# Designing a minibinder against a DUF6093 family protein

The target is a DUF6093 family protein from Micrococcales.

Target sequence: MSEILDDITEARADAEALMIDTCTVEVLGAPVVDRTTGKSTVPRTVVYPDPAWPDTHRWARGPCKVQAAQSQESTPEAGGHTSTEQRYRIDFPVGSFKARPGMVVTIRTSPADPLQEGTTYKIVAPFGKTLATAQRCYAEQEV

Starting binder sequence: QLSVAEIMRRLPPGVLRRLYEEARRRVYRRLRALGEEDMSEEEVEEEIEEDFQAMLYRRYRNQ

Structure prediction before any mutation:
Amino acid sequence: MSEILDDITEARADAEALMIDTCTVEVLGAPVVDRTTGKSTVPRTVVYPDPAWPDTHRWARGPCKVQAAQSQESTPEAGGHTSTEQRYRIDFPVGSFKARPGMVVTIRTSPADPLQEGTTYKIVAPFGKTLATAQRCYAEQEV
Amino acid sequence: QLSVAEIMRRLPPGVLRRLYEEARRRVYRRLRALGEEDMSEEEVEEEIEEDFQAMLYRRYRNQ
Repeated sequence: MSEILDDITEARADAEALMIDTCTVEVLGAPVVDRTTGKSTVPRTVVYPDPAWPDTHRWARGPCKVQAAQSQESTPEAGGHTSTEQRYRIDFPVGSFKARPGMVVTIRTSPADPLQEGTTYKIVAPFGKTLATAQRCYAEQEV
Repeated sequence: QLSVAEIMRRLPPGVLRRLYEEARRRVYRRLRALGEEDMSEEEVEEEIEEDFQAMLYRRYRNQ
């Protein structure tokens, strides 16, 4: 058992090293109409990185990894799949927060793909196994 | 810092093979301990590939 815990600790450290993107994750509340201006606003609460963390915290920059989701369909990359139906996977460090459906992920920096900076995703569902190396989420791009 | 692709180009094939087998062994130990009866061979291979690439990057990104 201790050998397996050592293995997963090392695998989690390896996975975190690949999380070279940064993000913020927010929970959106119900829309509120401002009677003074007539504008509708949606309250936002940041849940990752935790605003209470000091700048020196290992996760203060919101590390994550965004990638196209790999499909188990017979011919997803070879067929006529349209780009508007592209599914995404976003990985976060284990224990960094509790991802839930409906949370909105905004990519802040992405060194390997700068074009995705500013892109938002909505978490559809967390997935993964016990002792997973990362907190894994399926997501859909909103913009 | 080197990307995974750059690392794979620089390392000898024998080294890459040994690291892949290390990742495979690590994944199978984890799966056996968890009793993961329902993972397909494709899902297991995906886990191995991800672990391998993470291992490569962390160990060699600064070369």

All structures and binding outcomes here are computed predictions, and none has been checked by experiment.

## The binder's second helix and its surroundings

Step 1. Is Arg26Lys + Leu34Met + Arg61Ile predicted to enhance affinity, reduce it or leave it alone?

Result: Predicted affinity is reduced, and the starting design remains the running best. The first two substitutions lie in helix 2 and the third in a loop near the binder's end. Neither design docks convincingly, so contacts cannot explain the difference.

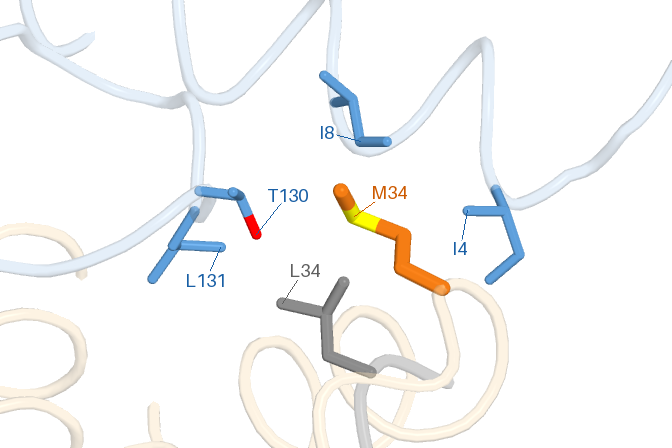
Leu34Met beside target Ile4, Ile8, Thr130 and Leu131, with the old side chain gray, the new one orange and target residues blue. The close-ups each come from a single predicted structure, whose polar contacts are dashed; the discussion ignores those that don't recur across predictions.

Step 2. What happens to predicted binding with Arg30Leu?

Result: It improves greatly, and this becomes the running best. The binder now docks convincingly, with Leu30 of helix 2 resting against target Asp7, Ile8 and Leu131. The last two are hydrophobic, so leucine probably fills a greasy patch where a long, charged arginine is costly to bury.

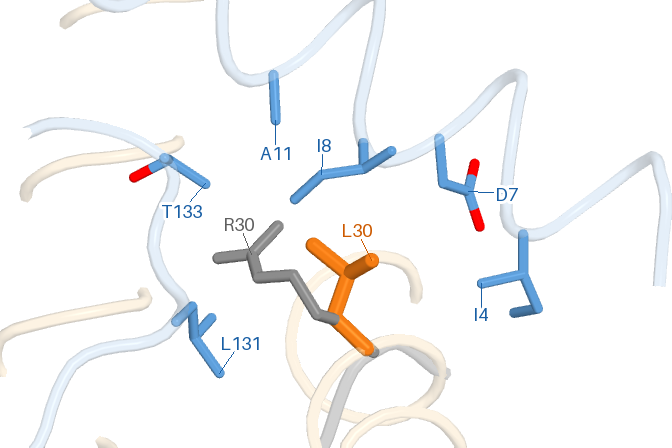
Arg30Leu among target Ile4, Asp7, Ile8, Ala11, Leu131 and Thr133.

## Helix 3 and the segments leading into it

Step 3. Is Arg29Leu + Asp51Arg + Arg58Ile modelled as a stronger binder than the running best, or a weaker one?

Result: A far weaker one, with no reliable placement. In the running best, the binder's Arg29 forms salt bridges with target Glu3 and Asp7. Arg58, on helix 3, pairs with target Glu10 and Asp14 and lies along Ala13 and Ala17. Losing these charge pairs plausibly outweighs any relief from removing Asp51, which sits near the like-charged target Asp14.

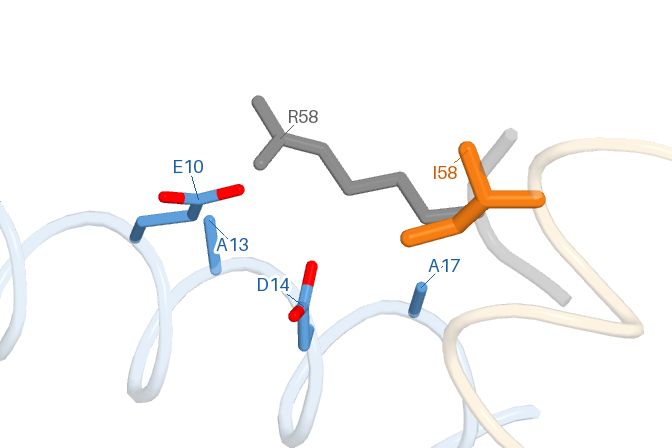
Arg58Ile facing target Glu10, Ala13, Asp14 and Ala17.

Step 4. What does Met55Arg do to the computed strength of the complex?

Result: It weakens it sharply. Met55, on helix 3, only grazes target Asp14, and arginine merely brushes Glu10 and Asp14 without forming a salt bridge. Meanwhile, target Glu10 switches partners from the binder's Arg58 to its Arg26. That rearrangement may matter, but the contacts do not account for so large a drop.

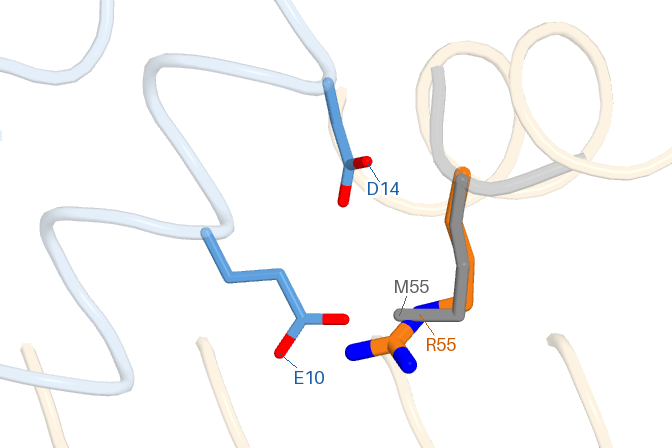
Met55Arg near target Glu10 and Asp14.

Step 5. Does Glu36Gln + Asp38Ile + Ala54Asn loosen the binder's predicted hold?

Result: No, the predicted hold becomes firmer, and all three carry forward. In the loop after helix 2, Gln36 hydrogen-bonds to the backbone of target Thr130, which Glu36 only skimmed. Ile38 gives up Asp38's backbone hydrogen bond and close contact with target Lys129. On helix 3, Asn54 meets target Asp14 and Ala15, where alanine met Asp14 and Leu18, and the binder's Val4 now reaches Leu18. The new hydrogen bond may help, but no substitution can be credited alone.

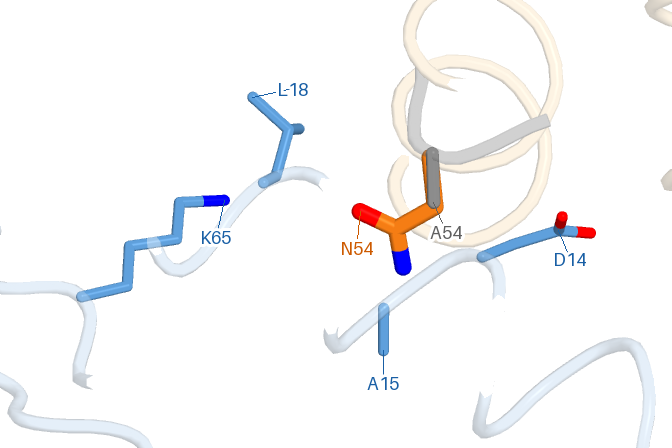
Ala54Asn with target Asp14, Ala15, Leu18 and Lys65.

## Around target Leu131 and Asp14

Step 6. How would you classify the predicted effect of Val27Ala + Gln36Glu + Met55Ile on affinity?

Result: Strongly affinity-reducing in the prediction, with no dependable docking. The binder's Val27 leans on target Leu131, and alanine offers less hydrophobic surface. Its Gln36, the hydrogen-bond partner of target Thr130, and Met55 are also replaced. Glu36 allowed docking in step 2, so that reversion seems unlikely to be the whole cause.

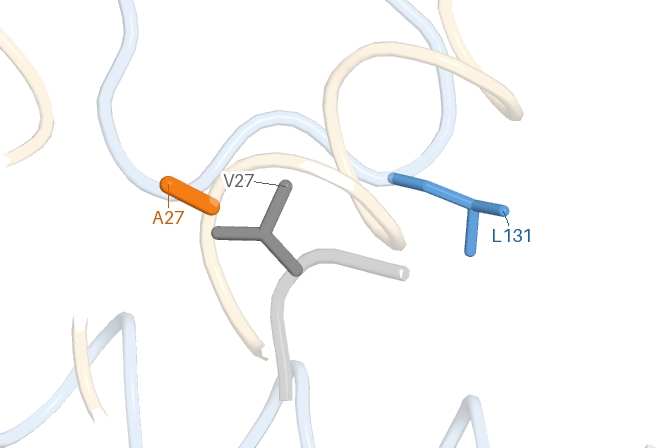
Val27Ala next to target Leu131.

Step 7. What happens to modelled binding if we go with Leu30Val + Leu31Pro + Arg61Lys?

Result: It gets much weaker, and the binder has no clear position. The binder's Leu30 and Leu31 both touch target Leu131. Valine shortens the reach of the first, while proline at the second probably distorts helix 2. The binder's Arg61 only skims target Ala17, making its conservative replacement a less likely cause.

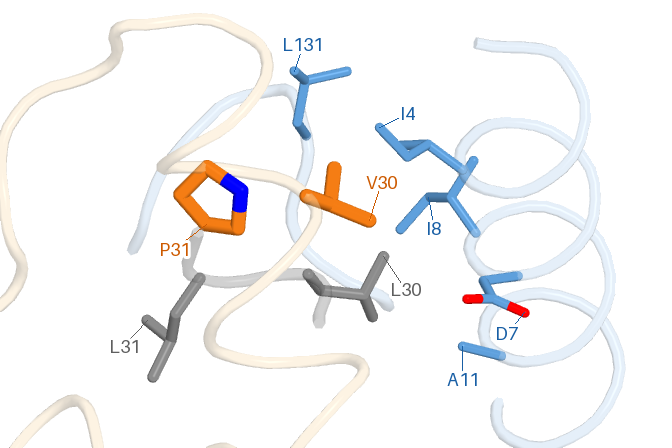
Leu30Val + Leu31Pro opposite target Ile4, Asp7, Ile8, Ala11 and Leu131.

Step 8. Is Met55Val predicted to bind more strongly or more weakly than the running best?

Result: Far more weakly. Valine grazes target Asp14 just as methionine does, yet target Glu10 again leaves the binder's Arg58 for Arg26. Since arginine and valine at position 55 give the same shift despite very different chemistry, methionine may help position neighbouring side chains. Its slight direct contact does not explain the loss.

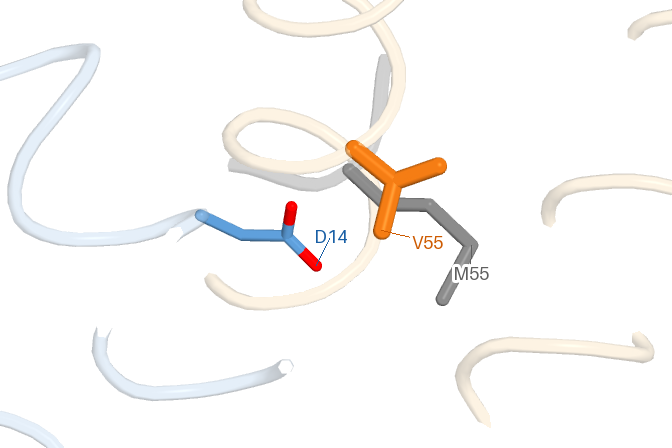
Met55Val beside target Asp14.

## Along the target's first helix

Step 9. What does Tyr57Trp do to the predicted strength of the complex?

Result: It weakens it greatly, leaving no trustworthy arrangement. Tyr57, on helix 3, lies against target Ala17, Leu18 and Ile20. Tryptophan is also aromatic, but its larger ring system may not fit this hydrophobic spot, and it lacks tyrosine's hydroxyl. This single substitution suggests that aromatic character alone is insufficient.

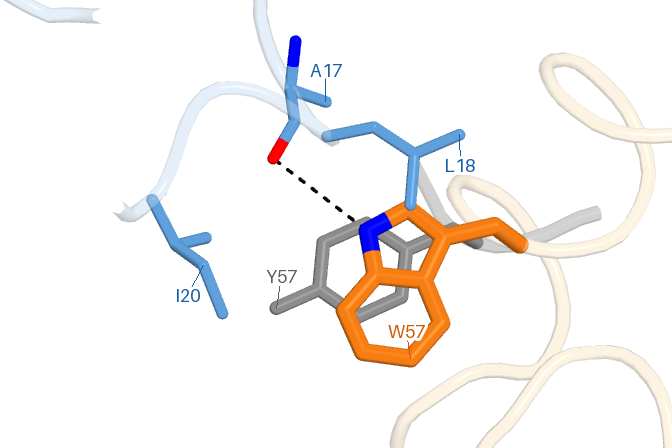
Tyr57Trp against target Ala17, Leu18 and Ile20.

Step 10. Does Val4Phe + Arg26Tyr + Arg29Lys reduce the binder's expected grip?

Result: Yes, the expected grip is greatly reduced, and docking becomes uncertain. Val4, on helix 1, touches target Leu18, where phenylalanine could be too bulky. The binder's Arg26 runs along target Asp7 and Ala11 and forms a salt bridge with Asp14, which tyrosine cannot do. Lys29 keeps the charge that pairs with target Asp7, though with a different shape. Their separate effects are unresolved.

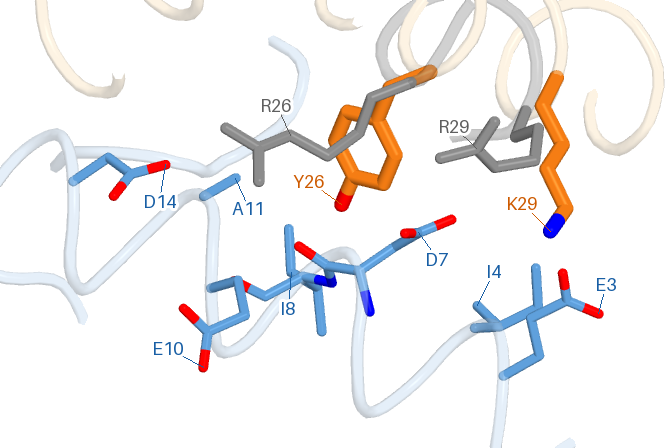
Arg26Tyr + Arg29Lys, laid onto the earlier design's pose, near target Glu3, Asp7, Glu10, Ala11 and Asp14.

Step 11. Categorise Arg29Asn + Leu30Lys + Glu47Gln by its predicted effect: affinity-enhancing, affinity-reducing or neutral.

Result: Strongly affinity-reducing in the model, which cannot place the binder reliably. Lys30 returns a positive charge to the patch formed by target Ile8 and Leu131, recalling the starting arginine. The other substitutions remove the charges behind the binder's salt bridges from Arg29 to target Asp7 and from Glu47 to target Arg136. Any of these could contribute.

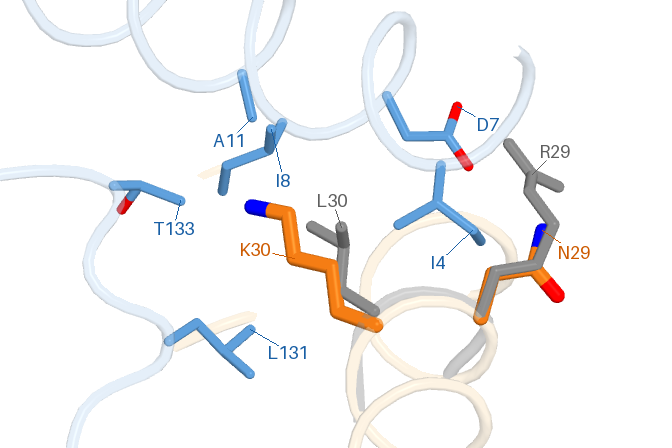
Arg29Asn + Leu30Lys, overlaid on the earlier design's pose, with target Ile4, Asp7, Ile8 and Leu131.

## Near target Leu18

Step 12. What becomes of predicted binding with Gln53Thr?

Result: It is roughly unchanged, and the running best keeps Gln53. Both side chains make only glancing contact from helix 3 to target Leu18. This position appears peripheral enough to accept a shorter polar residue.

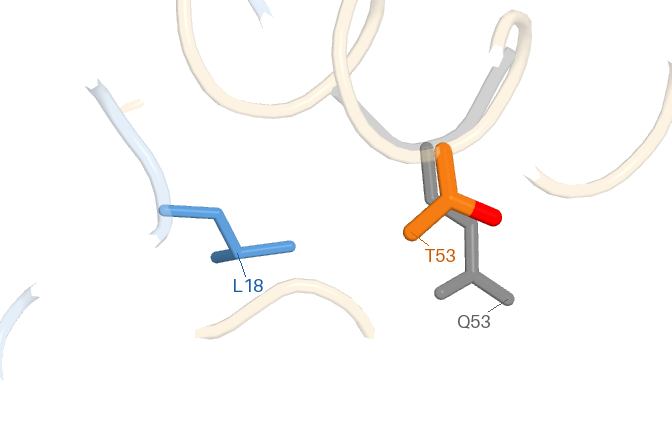
Gln53Thr near target Leu18.

Step 13. Which better describes Asn54Arg: a stronger predicted binder than the running best, or a weaker one?

Result: A weaker one. Arginine keeps asparagine's contacts with target Asp14 and Ala15, reaches Leu18, and adds a salt bridge to Asp91 and a hydrogen bond to Thr133. The binder's Glu50 also no longer sits close to target Asp91. However, the new positive charge approaches target Arg89 and Arg136, and the binder's Val4 loses touch with Leu18. Repulsion and crowding may outweigh the added bonds.

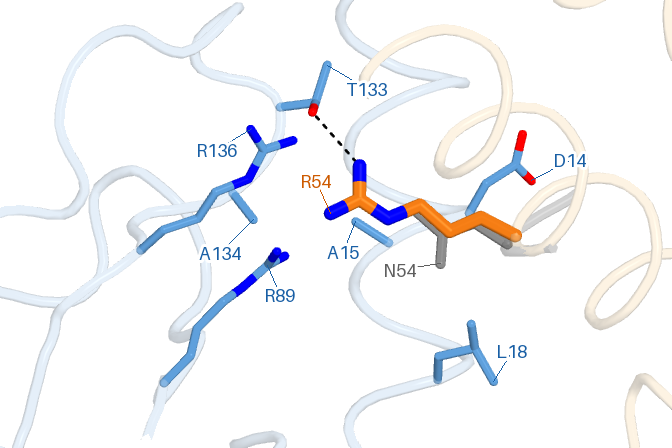
Asn54Arg among target Asp14, Ala15, Leu18, Arg89, Thr133 and Arg136.

## Hydrophobic and charged patches on the target

Step 14. What does Met8Arg + Leu34Phe + Met39Glu do to the modelled strength of the complex?

Result: It strengthens it, and this becomes the running best. At the end of helix 2, Leu34 only brushes target Leu131, whereas Phe34 settles against target Ile4, Ile8 and Ala132. The ring plausibly fills more of this hydrophobic surface. Binder positions 8, in helix 1, and 39, in the loop, make no lasting target contact before or after, but they could act indirectly, so phenylalanine's share is uncertain.

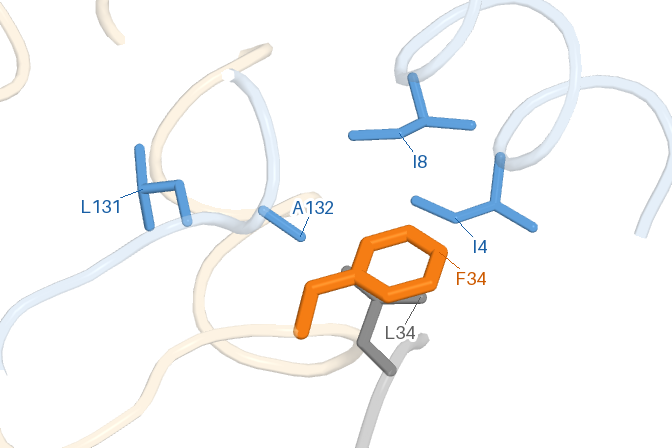
Leu34Phe beside target Ile4, Ile8, Leu131 and Ala132.

Step 15. Does Asn54Gln + Met55Tyr + Arg58Glu lessen the predicted hold on the target?

Result: Yes, the predicted hold falls steeply, with no settled docking. Arg58Glu reverses the charge facing target Glu10 and Asp14, probably turning attraction into repulsion. Gln54 lengthens the side chain beside target Asp14 and Ala15, and Tyr55 replaces a methionine already found to be sensitive, so the charge reversal cannot take all the blame.

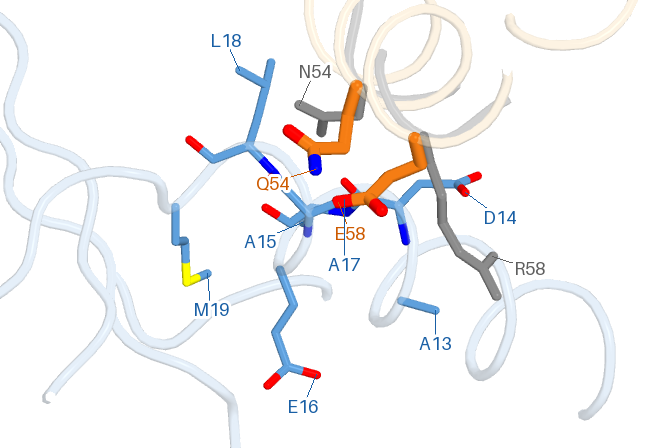
Asn54Gln + Arg58Glu, superimposed on the earlier design's pose, along target Ala13, Asp14, Ala15, Ala17 and Leu18.

Step 16. Is Arg26Gln + Glu50Tyr + Tyr57Arg expected to be affinity-enhancing, affinity-reducing or neutral?

Result: It is expected to reduce affinity greatly, and no convincing complex emerges. The binder's Glu50 forms salt bridges with target Arg89 and Arg136, despite sitting near Asp91. Tyrosine removes that charge, while Gln26 removes the one paired with target Asp14. Arg57 also puts a charge where tyrosine covers the hydrophobic target residues Ala17, Leu18 and Ile20. Each is a plausible liability.

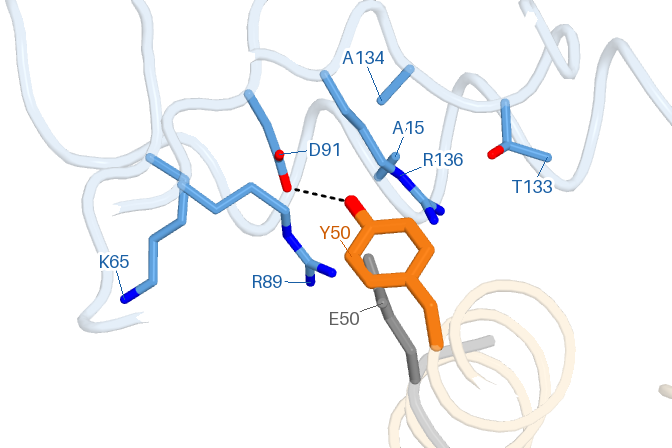
Glu50Tyr facing target Lys65, Arg89, Asp91, Thr133 and Arg136.

Step 17. What happens to computed binding with Arg26Lys + Ala33Met + Arg58Glu?

Result: It gets far weaker, and the binder's placement becomes doubtful. Lys26 keeps a positive charge but loses arginine's broad hydrogen-bonding group near target Asp14. Ala33, on helix 2, sits against target Ile4, where methionine may lack room. Glu58 again confronts the target's acidic helix, making it a shared suspect with step 15, though it is never tested alone.

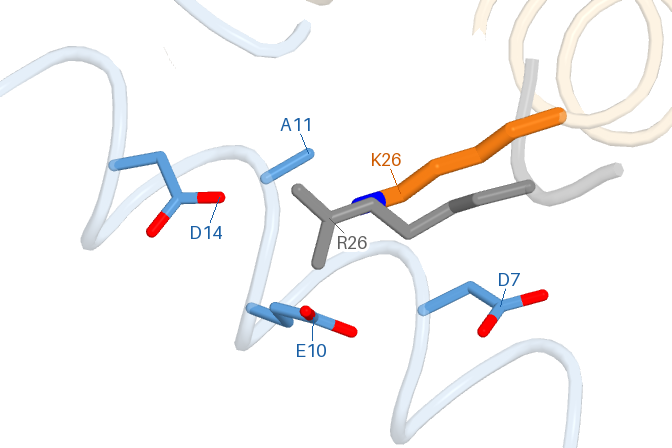
Arg26Lys with target Asp7, Glu10, Ala11 and Asp14.

Step 18. Is Arg29Glu + Ala33Glu + Phe34Val predicted to be a stronger or a weaker binder than the running best?

Result: A much weaker one, without a credible docked position. Glu29 brings negative charge to target Glu3 and Asp7, where arginine forms salt bridges. Glu33 adds another beside the hydrophobic target Ile4, and Val34 shrinks the side chain covering target Ile4, Ile8 and Ala132. Charge matching and packing probably both suffer.

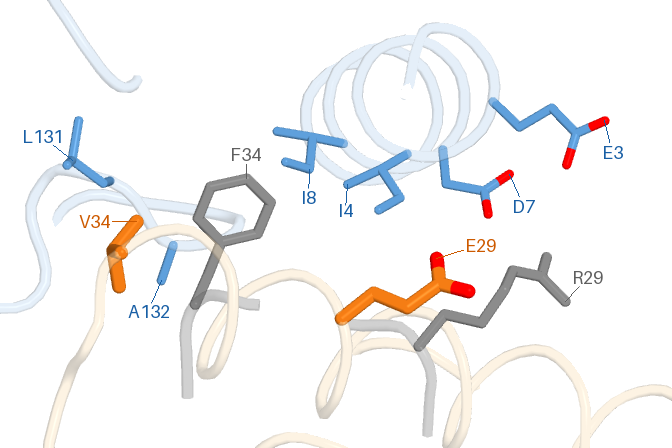
Arg29Glu + Phe34Val opposite target Glu3, Ile4, Asp7, Ile8, Leu131 and Ala132.

## The whole interface

The best design overall comes from step 14 and carries Met8Arg + Arg30Leu + Leu34Phe + Glu36Gln + Asp38Ile + Met39Glu + Ala54Asn. It docks convincingly and is predicted to bind far better than the start.

Final binder sequence: QLSVAEIRRRLPPGVLRRLYEEARRRVYRLLRAFGQEIESEEEVEEEIEEDFQNMLYRRYRNQ

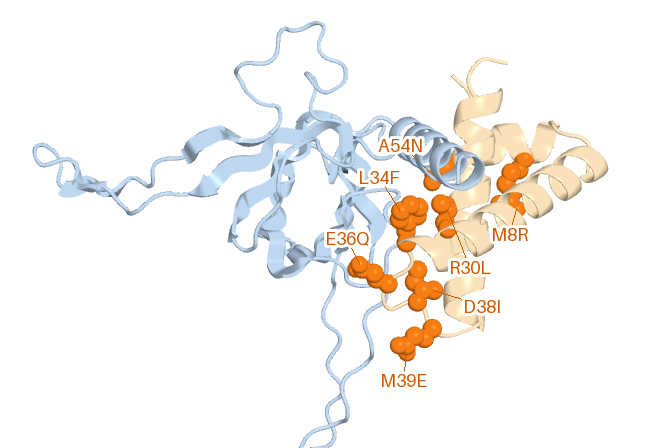
The final complex, with the target pale blue, the binder pale orange and side chains that differ from the start shown as orange spheres.

The predictions favor hydrophobic side chains over target Ile4, Ile8, Leu131 and Ala132. Binder Leu30 has the clearest support, and it is surrounded by Val27, Leu31, a small Ala33 and an aromatic Phe34. A second hydrophobic patch, target Ala17, Leu18 and Ile20, takes the binder's Tyr57, with Val4 alongside.

Around these patches, the predictions favor complementary charges, although the evidence comes mostly from combined substitutions. Binder Arg26, Arg29 and Arg58 meet the acidic stripe of target Glu3, Asp7, Glu10 and Asp14. Binder Glu43 pairs with target Lys129, and Glu47 and Glu50 face the basic patch of target Arg89 and Arg136. The binder's loop from Gln36 to Ile38 follows target Gly128 to Leu131, held partly by backbone hydrogen bonds.

On helix 3, the predictions favor a compact, neutral residue at binder position 54 and methionine at 55, despite its slight contact. They argue against arginine at 54, arginine or valine at 55, tryptophan at 57 and positive charge at 30. Less directly, they warn against proline within helix 2 and against removing or reversing the charges that face the target's acidic helix.